# Designing a nanobody against finger millet thioredoxin

How do you grip a site built mostly from loops, where a tryptophan, a proline and several other greasy side chains sit among backbone groups that need hydrogen-bond partners? That is the problem posed by this thioredoxin from Eleusine coracana subsp. coracana, and the binder is a 122-residue nanobody. All structures and effects on binding here are a model's computed estimates, not measurements.

Target: MLRISFRASVMAAGIADEKKPAVFYYTAVWCGPCRAIAPVISKLSDMYPSIPVYKVDIDMDGLGSKLGPLKIFSVPTFHFYHKGEKASEVVGADVKKLEAAMENLHK

Starting nanobody: QVQLQESGGGLVQAGGSLRLSCAASGSLNSDSYMGWYRQAPGKEREFVATILYKGPAYYADSVKGRFTISRDNAKNTVYLQMNSLKPEDTAVYYCAVKEFFGGGHVPFPFYWGQGTQVTVSS

Modelled complex:
């Protein structure tokens, strides 16, 4: 299920404390590849309802100086959390990598 | 190389209006994105508004209904009409441009202007 993030740092801390799988999907309105991959992300979120996907707009959600420490240098970027830690990432609108990462996280 | 020149800043009383302009010189891709960010003293730079090449426009919640972004693609110029100004709008306003060249992702950074000061007195 796709969820809207209010503040990425608060959500990341909350998910880490719960030790549950989660995906953070970093995007921006000016990002063409982000618009192209959106249907795929929505479908994957529906296929794996036990894994929340948090959509984080780097501008609208005010990430600012947090981008560097989170190692986010382009959009779209996907961070996959497992047991409170970042297990993997996918940079860019790569359907095959996204599908593989979701499947691995679900196992 | 893209060079950006902001203009239209200044001092205005609360409730007043200003219109910012940003002209891009040099070659600019027709798929470019243009927008405005602002930075108040001691604060982080924050998003204000952006407009896609053919629209639509997007705004930070703090300026919705008061600010309007538009662009003239023939002149490679973006505008920010700021109405009902508040002291909280006081900041240096930066024009930002990002060219899209294709591929699966859009890396940082944007091209940035040098900024124009907007000061809103009560």
């Amino acid at each position: 299920m796709l969820r809207i993030s209010f503040r990425a740092s608060v959500m990341a801390a909350g998910i880490a404390d719960e030790k549950k799988p989660a995906v953070f999907y970093y995007t921006a309105v000016w990002c063409g590849p982000c618009r192209a991959i959106a249907p795929v992300i929505s479908k994957l979120s529906d296929m794996y309802p036990s894994i929340p996907v948090y959509k984080v707009d780097i501008d609208m959600d005010g990430l600012g100086s947090k981008l560097g420490p989170l190692k986010i240098f382009s959009v779209p970027t996907f961070h996959f959390y497992h047991k409170g830690e970042k297990a993997s990432e996918v940079v860019g609108a790569d359907v095959k990598k996204l599908e593989a990462a979701m499947e691995n996280l679900h196992k | 190389q893209v060079q950006l020149q902001e203009s239209g800043g200044g001092l205005v009383q609360a409730g007043g209006s200003l219109r910012l302009s940003c002209a891009a010189s040099g070659s600019l891709n027709s798929d470019s994105y243009m927008g405005w960010y602002r930075q108040a003293p001691g604060k982080e730079r924050e998003f204000v508004a952006t407009i896609l090449y053919k629209g639509p426009a997007y705004y930070a919640d703090s300026v919705k209904g008061r600010f309007t972004i538009s662009r003239d693609n023939a002149k490679n110029t973006v505008y920010l009409q700021m109405n009902s100004l508040k002291p909280e709008d006081t900041a240096v306003y930066y024009c930002a441009v990002k060219e899209f060249f294709g591929g699966g992702h859009v890396p940082f950074p944007f091209y940035w202007g040098q900024g124009t000061q907007v000061t809103v007195s009560s």

Numbering runs sequentially along each chain, not by an antibody scheme. Mutations are always in the nanobody, and each round is compared with the parent, the best design so far.

## Round 1: Y33E and F108V

Y33E with F108V is predicted to impair binding severely. In the parent, Y33 of CDR1 lies against target W30 and hydrogen-bonds to its backbone and to target R35. F108 of CDR3 nestles among target W30, I58, L67 and I72 through V75. Glutamate has no ring and valine has much less reach, so either could be responsible. The variant has no reliable pose to inspect.

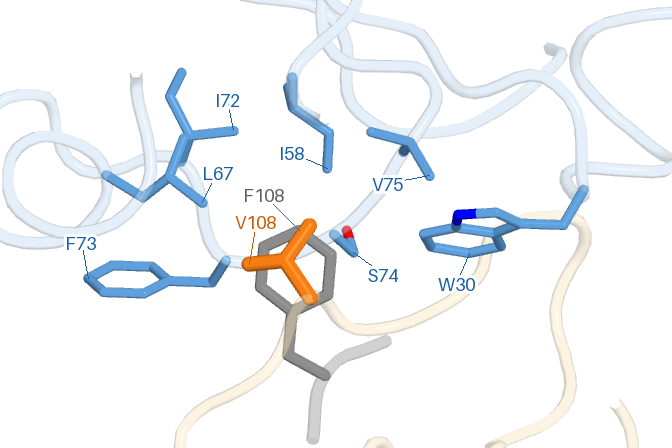
F108V beside target W30, I58, L67 and F73, with the old side chain gray, the new one orange and target residues blue. These views use one predicted model apiece and draw its polar contacts as dashes; the discussion ignores those that don't recur across predictions.

## Round 2: T50W and Y58M

With T50W and Y58M, both in CDR2, predicted affinity falls sharply. T50 only grazes target V29, while Y58 rests against it. Tryptophan may be too bulky, or methionine a poor substitute for a flat ring, but the model cannot place this variant with confidence.

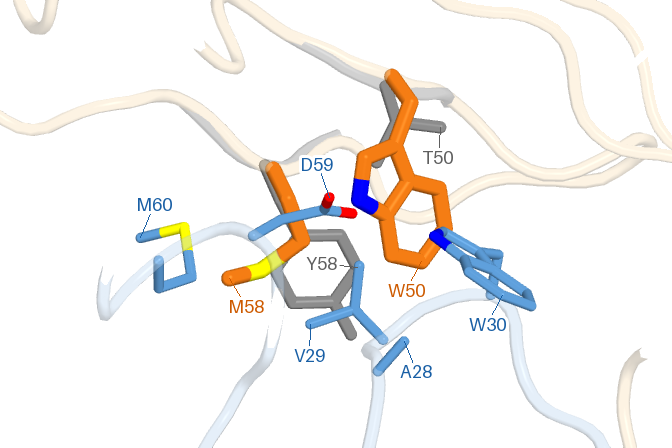
Y58M and T50W near target V29, W30 and D59, with the variant overlaid on the parent's pose.

## Round 3: Y59A and G104L

The Y59A and G104L variant ranks lower. Y59 of CDR2 hardly reaches target M60, whereas G104 of CDR3 makes a backbone hydrogen bond with target A93. Glycine allows backbone angles that leucine disfavors, which could matter here, though no dependable pose confirms it.

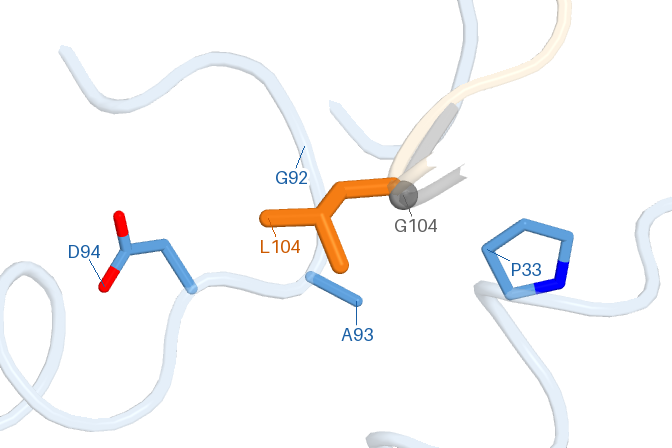
G104L near target P33, G92, A93 and D94.

## Round 4: L52W and F108M

Combining L52W and F108M is expected to hurt binding badly. Both L52 of CDR2 and F108 touch target W30 in the parent. The replacements remain hydrophobic, yet the docking becomes uncertain, which suggests that shape matters as well as greasiness.

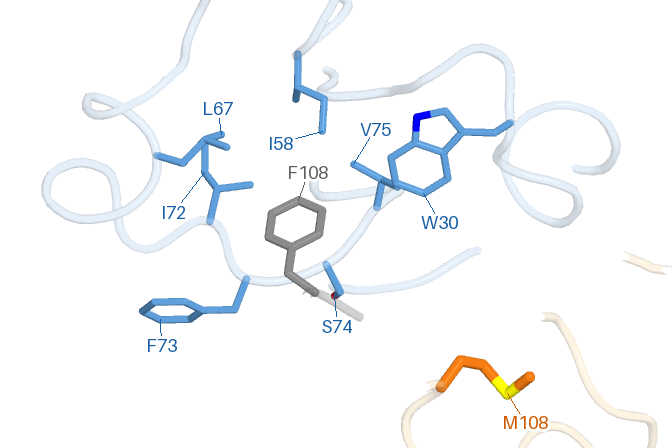
F108M among target W30, I58, L67 and F73, with the variant superimposed on the parent's pose.

## Round 5: F100V and H105W

Predicted affinity is far lower with F100V and H105W. In CDR3, F100 covers target P33, and H105 touches and hydrogen-bonds to target S74. Shrinking the first may lose a favorable ring-on-proline contact, and enlarging the second may crowd the loop. No trustworthy pose separates these possibilities.

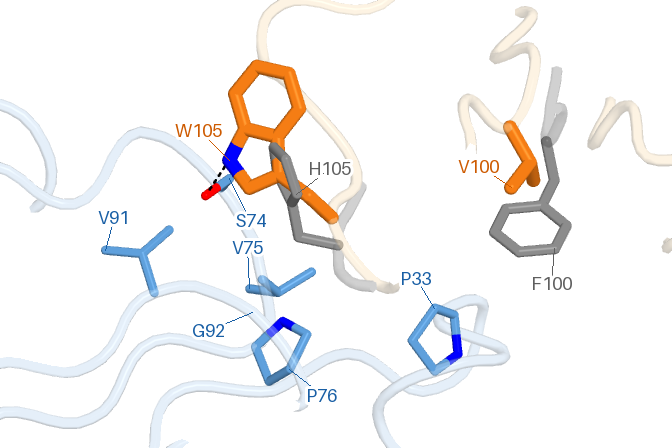
H105W and F100V near target P33, S74, V91 and G92.

## Round 6: L52T and F110L

L52T plus F110L ranks far below the parent. L52 and CDR3's F110 both lean on target W30, and each mutation offers it less nonpolar surface. That is only a possible explanation, since the variant finds no convincing placement.

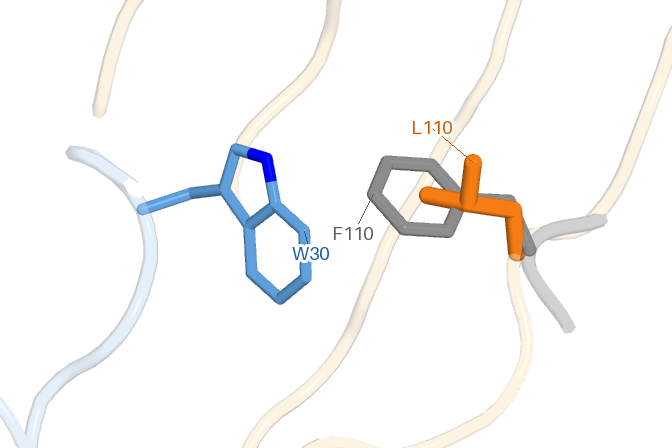
F110L beside target W30, with the variant laid over the parent's pose.

## Round 7: F108L and F110V

F108L together with F110V is predicted to improve binding. L108 keeps the backbone hydrogen bond to target F73 and still touches target W30, I58, L67 and F73, but gives up I72, S74 and V75. V110 makes no persistent contact.

The framework contacts shift too. Nanobody F47 trades target M60 for W30, E44 gains target G62 and a hydrogen bond to the G64 backbone, and Y37 lets go of target D59. Perhaps the smaller side chains let the nanobody seat differently, though neither can be credited alone. This becomes the parent.

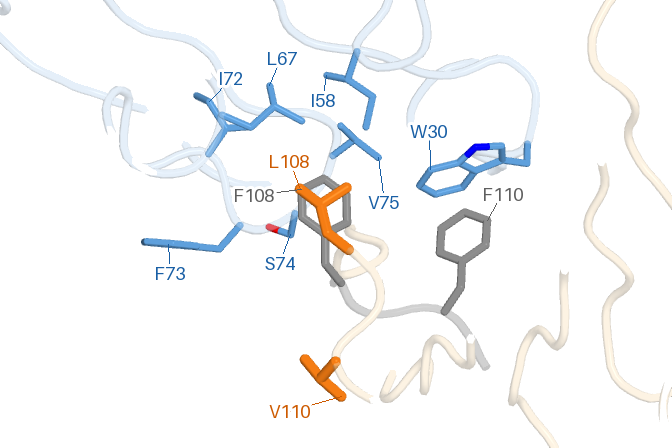
F108L and F110V with target W30, I58, L67 and I72 through V75.

## Round 8: N29S and L108F

With N29S and L108F, predicted affinity drops steeply. Nanobody N29 in CDR1 has no lasting target contact, so suspicion falls on replacing L108, which fits against target W30, I58, L67 and F73. Without a credible pose, though, an indirect effect through CDR1 remains possible.

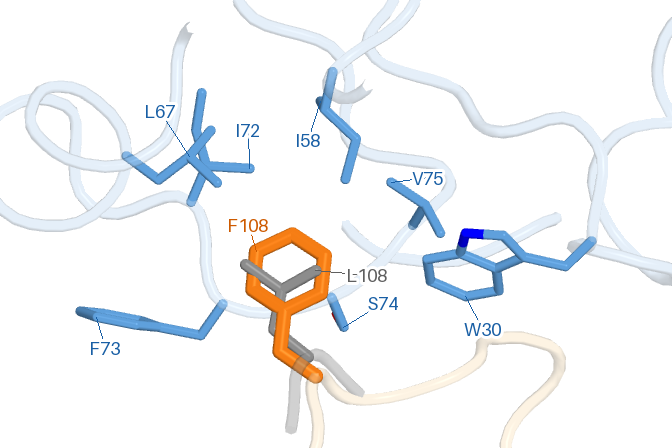
L108F among target W30, I58, L67 and F73.

## Round 9: H105P and L108F

Pairing H105P with L108F is predicted to impair binding greatly, and the binding mode is again unresolved. Proline cannot reproduce the H105 side-chain hydrogen bond to target S74. L108F is common to this round and the previous one, hinting that phenylalanine, although accommodated in the starting design, fits poorly once position 110 is valine.

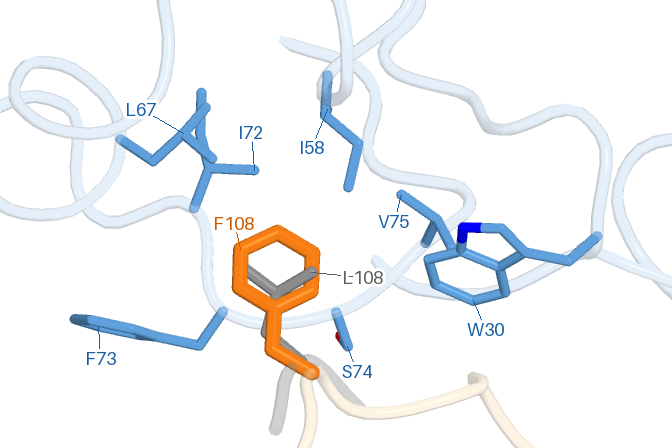
L108F next to target W30, I58 and I72 through V75.

## Round 10: H105P and P107Y

With H105P and P107Y, predicted affinity rises greatly. P105 gives up the hydrogen bond to target S74 but packs against S74, V91 and G92. Y107 settles on target S74, where P107 only brushed W30, F73 and S74. Nanobody G104 loses its backbone bond to target A93.

Moving the proline may shape CDR3 for closer packing, outweighing two lost hydrogen bonds. H105P is evidently acceptable in this setting, which adds to the suspicion of L108F in round 9. Both mutations are carried forward.

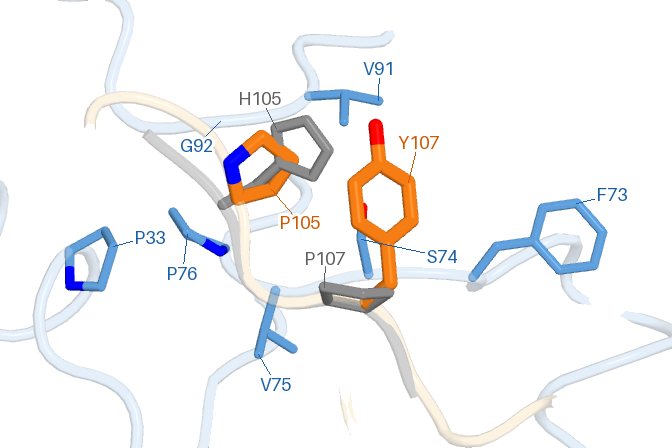
H105P and P107Y beside target F73, S74, V91 and G92.

## Round 11: T50I and Y58S

T50I with Y58S ranks much lower. In the current parent, T50 touches target W30, and Y58 spreads across target V29, W30 and R35, hydrogen-bonding to the arginine. The variant docks differently: I50 still meets W30, but S58 scarcely reaches R35. Losing the tyrosine's broad face is a plausible cause.

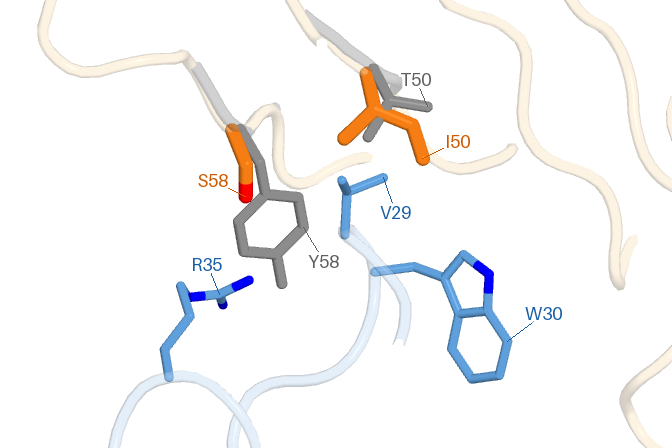
Y58S and T50I near target V29, W30 and R35, with the parent overlaid on the new pose.

## Round 12: Y33F and Y58F

Y33F and Y58F together are expected to hurt binding greatly, though each removes only a hydroxyl. F33 loses the hydrogen bond to the target W30 backbone and nearly all contact with that residue. F58 stays on target W30 and R35 but loses V29 and the hydrogen bond to R35.

Elsewhere, nanobody E44 loses its bond to the target S65 backbone, and F100 leaves target P33. At least one of the hydroxyls probably helps position the whole interface.

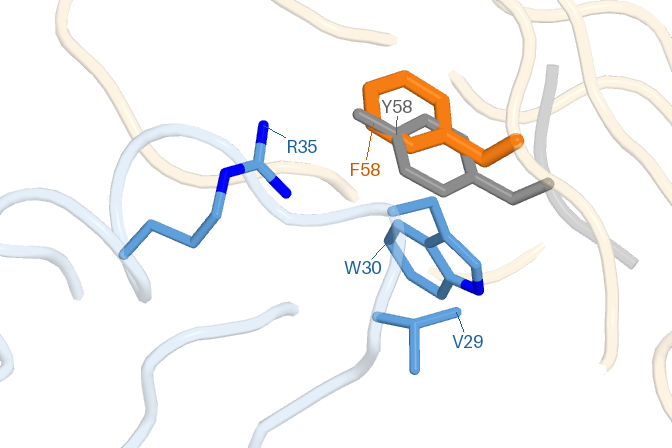
Y58F beside target V29, W30 and R35.

## Round 13: Y33V and V106T

Predicted affinity is much lower for Y33V with V106T, and no clear pose emerges. V106 of CDR3 touches target W30 and P33 while pairing its backbone with target V75. Threonine is similar in shape but brings a hydroxyl into that nonpolar spot, and valine at 33 cannot make the tyrosine's hydrogen bond.

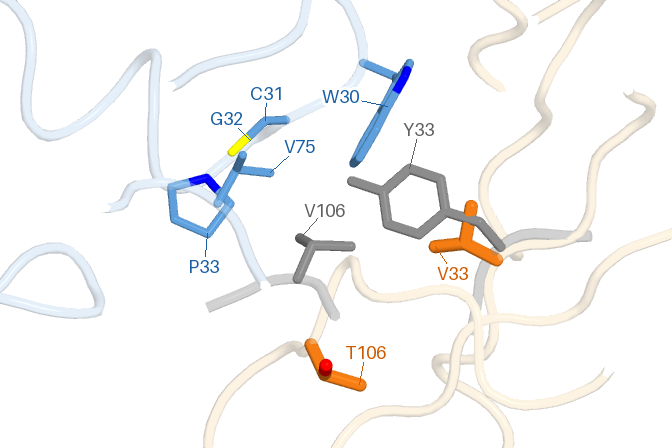
V106T and Y33V near target W30, P33 and V75, with the variant overlaid on the parent's pose.

## Round 14: K98M and V106S

K98M plus V106S is predicted to impair binding heavily. K98 of CDR3 lies along target W30, and methionine keeps a long chain but drops the charge. Serine makes position 106 smaller and polar, echoing round 13, although the uncertain docking leaves either mutation a candidate.

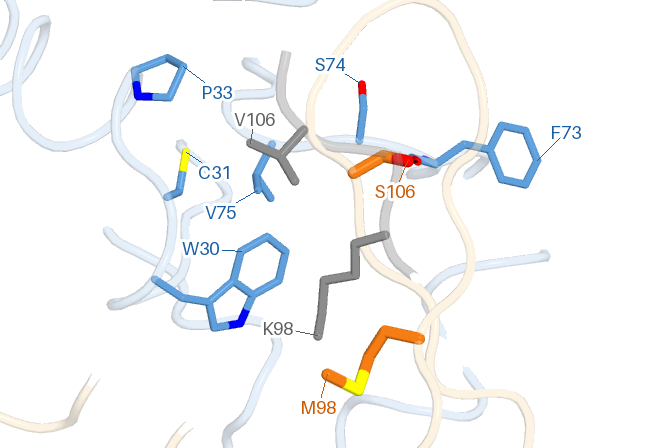
V106S and K98M near target W30, C31, P33 and V75.

## Round 15: Y33L and Y107G

The Y33L and Y107G variant ranks far lower. Leucine cannot hydrogen-bond to the target W30 backbone as Y33 does. Glycine removes the ring resting on target S74 and probably loosens CDR3. The model offers no reliable complex.

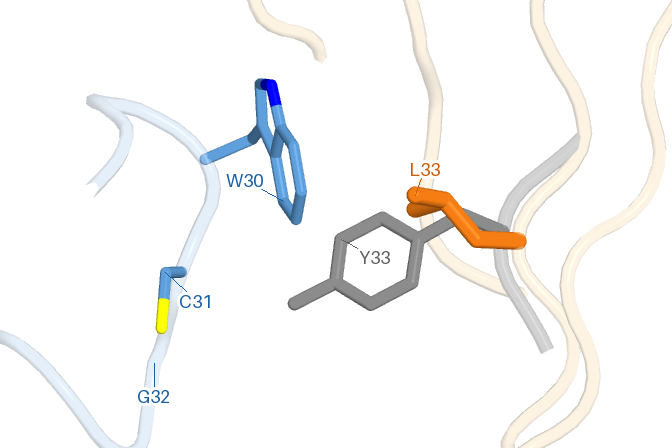
Y33L beside target W30, C31 and G32, with the variant superimposed on the parent's pose.

## Round 16: Y58G and Y107F

Y58G and Y107F make predicted affinity fall a long way. Glycine removes the side chain that covers target V29, W30 and R35, whereas phenylalanine retains a ring that could meet target S74. Y58G looks the likelier cause, but there is no firm pose to check.

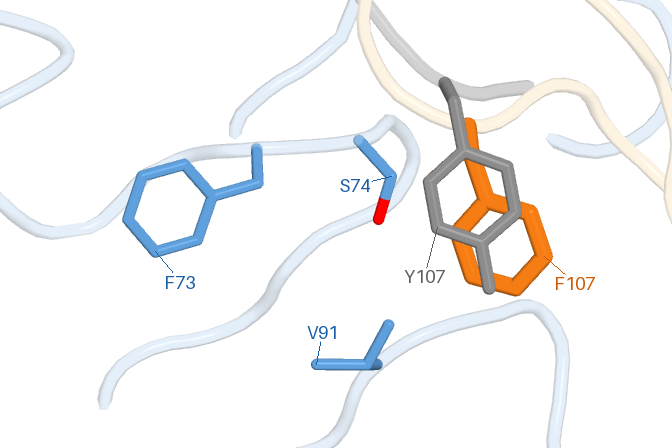
Y107F near target F73, S74 and V91, with the variant laid over the parent's pose.

## Round 17: Y33I and T50F

Y33I with T50F is expected to hurt binding severely. Both positions border target W30. Isoleucine lacks the tyrosine's ring and hydroxyl, and phenylalanine may crowd the space that threonine occupies. Here too the placement is in doubt.

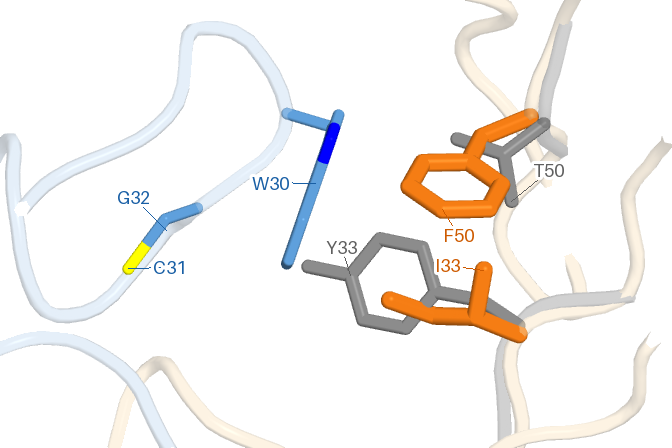
T50F and Y33I near target W30, C31 and G32, with the variant overlaid on the parent's pose.

## What the target wants from a binder

The best design comes from round 10 and carries H105P, P107Y, F108L and F110V. It ranks far higher than the start, with a moderately confident predicted interface.

Final nanobody: QVQLQESGGGLVQAGGSLRLSCAASGSLNSDSYMGWYRQAPGKEREFVATILYKGPAYYADSVKGRFTISRDNAKNTVYLQMNSLKPEDTAVYYCAVKEFFGGGPVYLPVYWGQGTQVTVSS

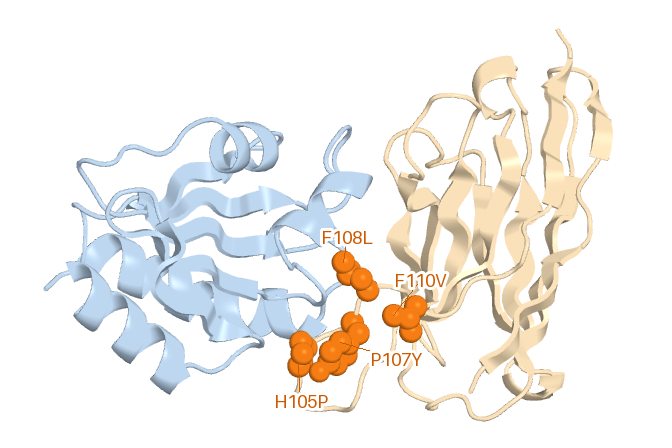
The final complex, with the target pale blue, the nanobody pale orange and side chains that differ from the start as orange spheres.

The predictions favor surrounding target W30, here with nanobody Y33, F47, T50, Y58, K98, V106 and L108. They favor tyrosines at 33 and 58, whose rings pack while their hydroxyls reach the target's W30 backbone and R35. At the edges, nanobody F100 covers target P33 and E44 hydrogen-bonds to target S65.

In CDR3, they favor nonpolar V106 and L108, whose backbones pair with target V75 and F73. Proline at 105 with tyrosine at 107 suits the surface around target S74, and leucine at 108 works alongside valine at 110.

The predictions argue against replacing Y33 or Y58, putting large aromatics at 50 or 52, making 106 polar, or restoring F108 alongside V110. Every mutation came with a partner, so these preferences are inferences from pairs.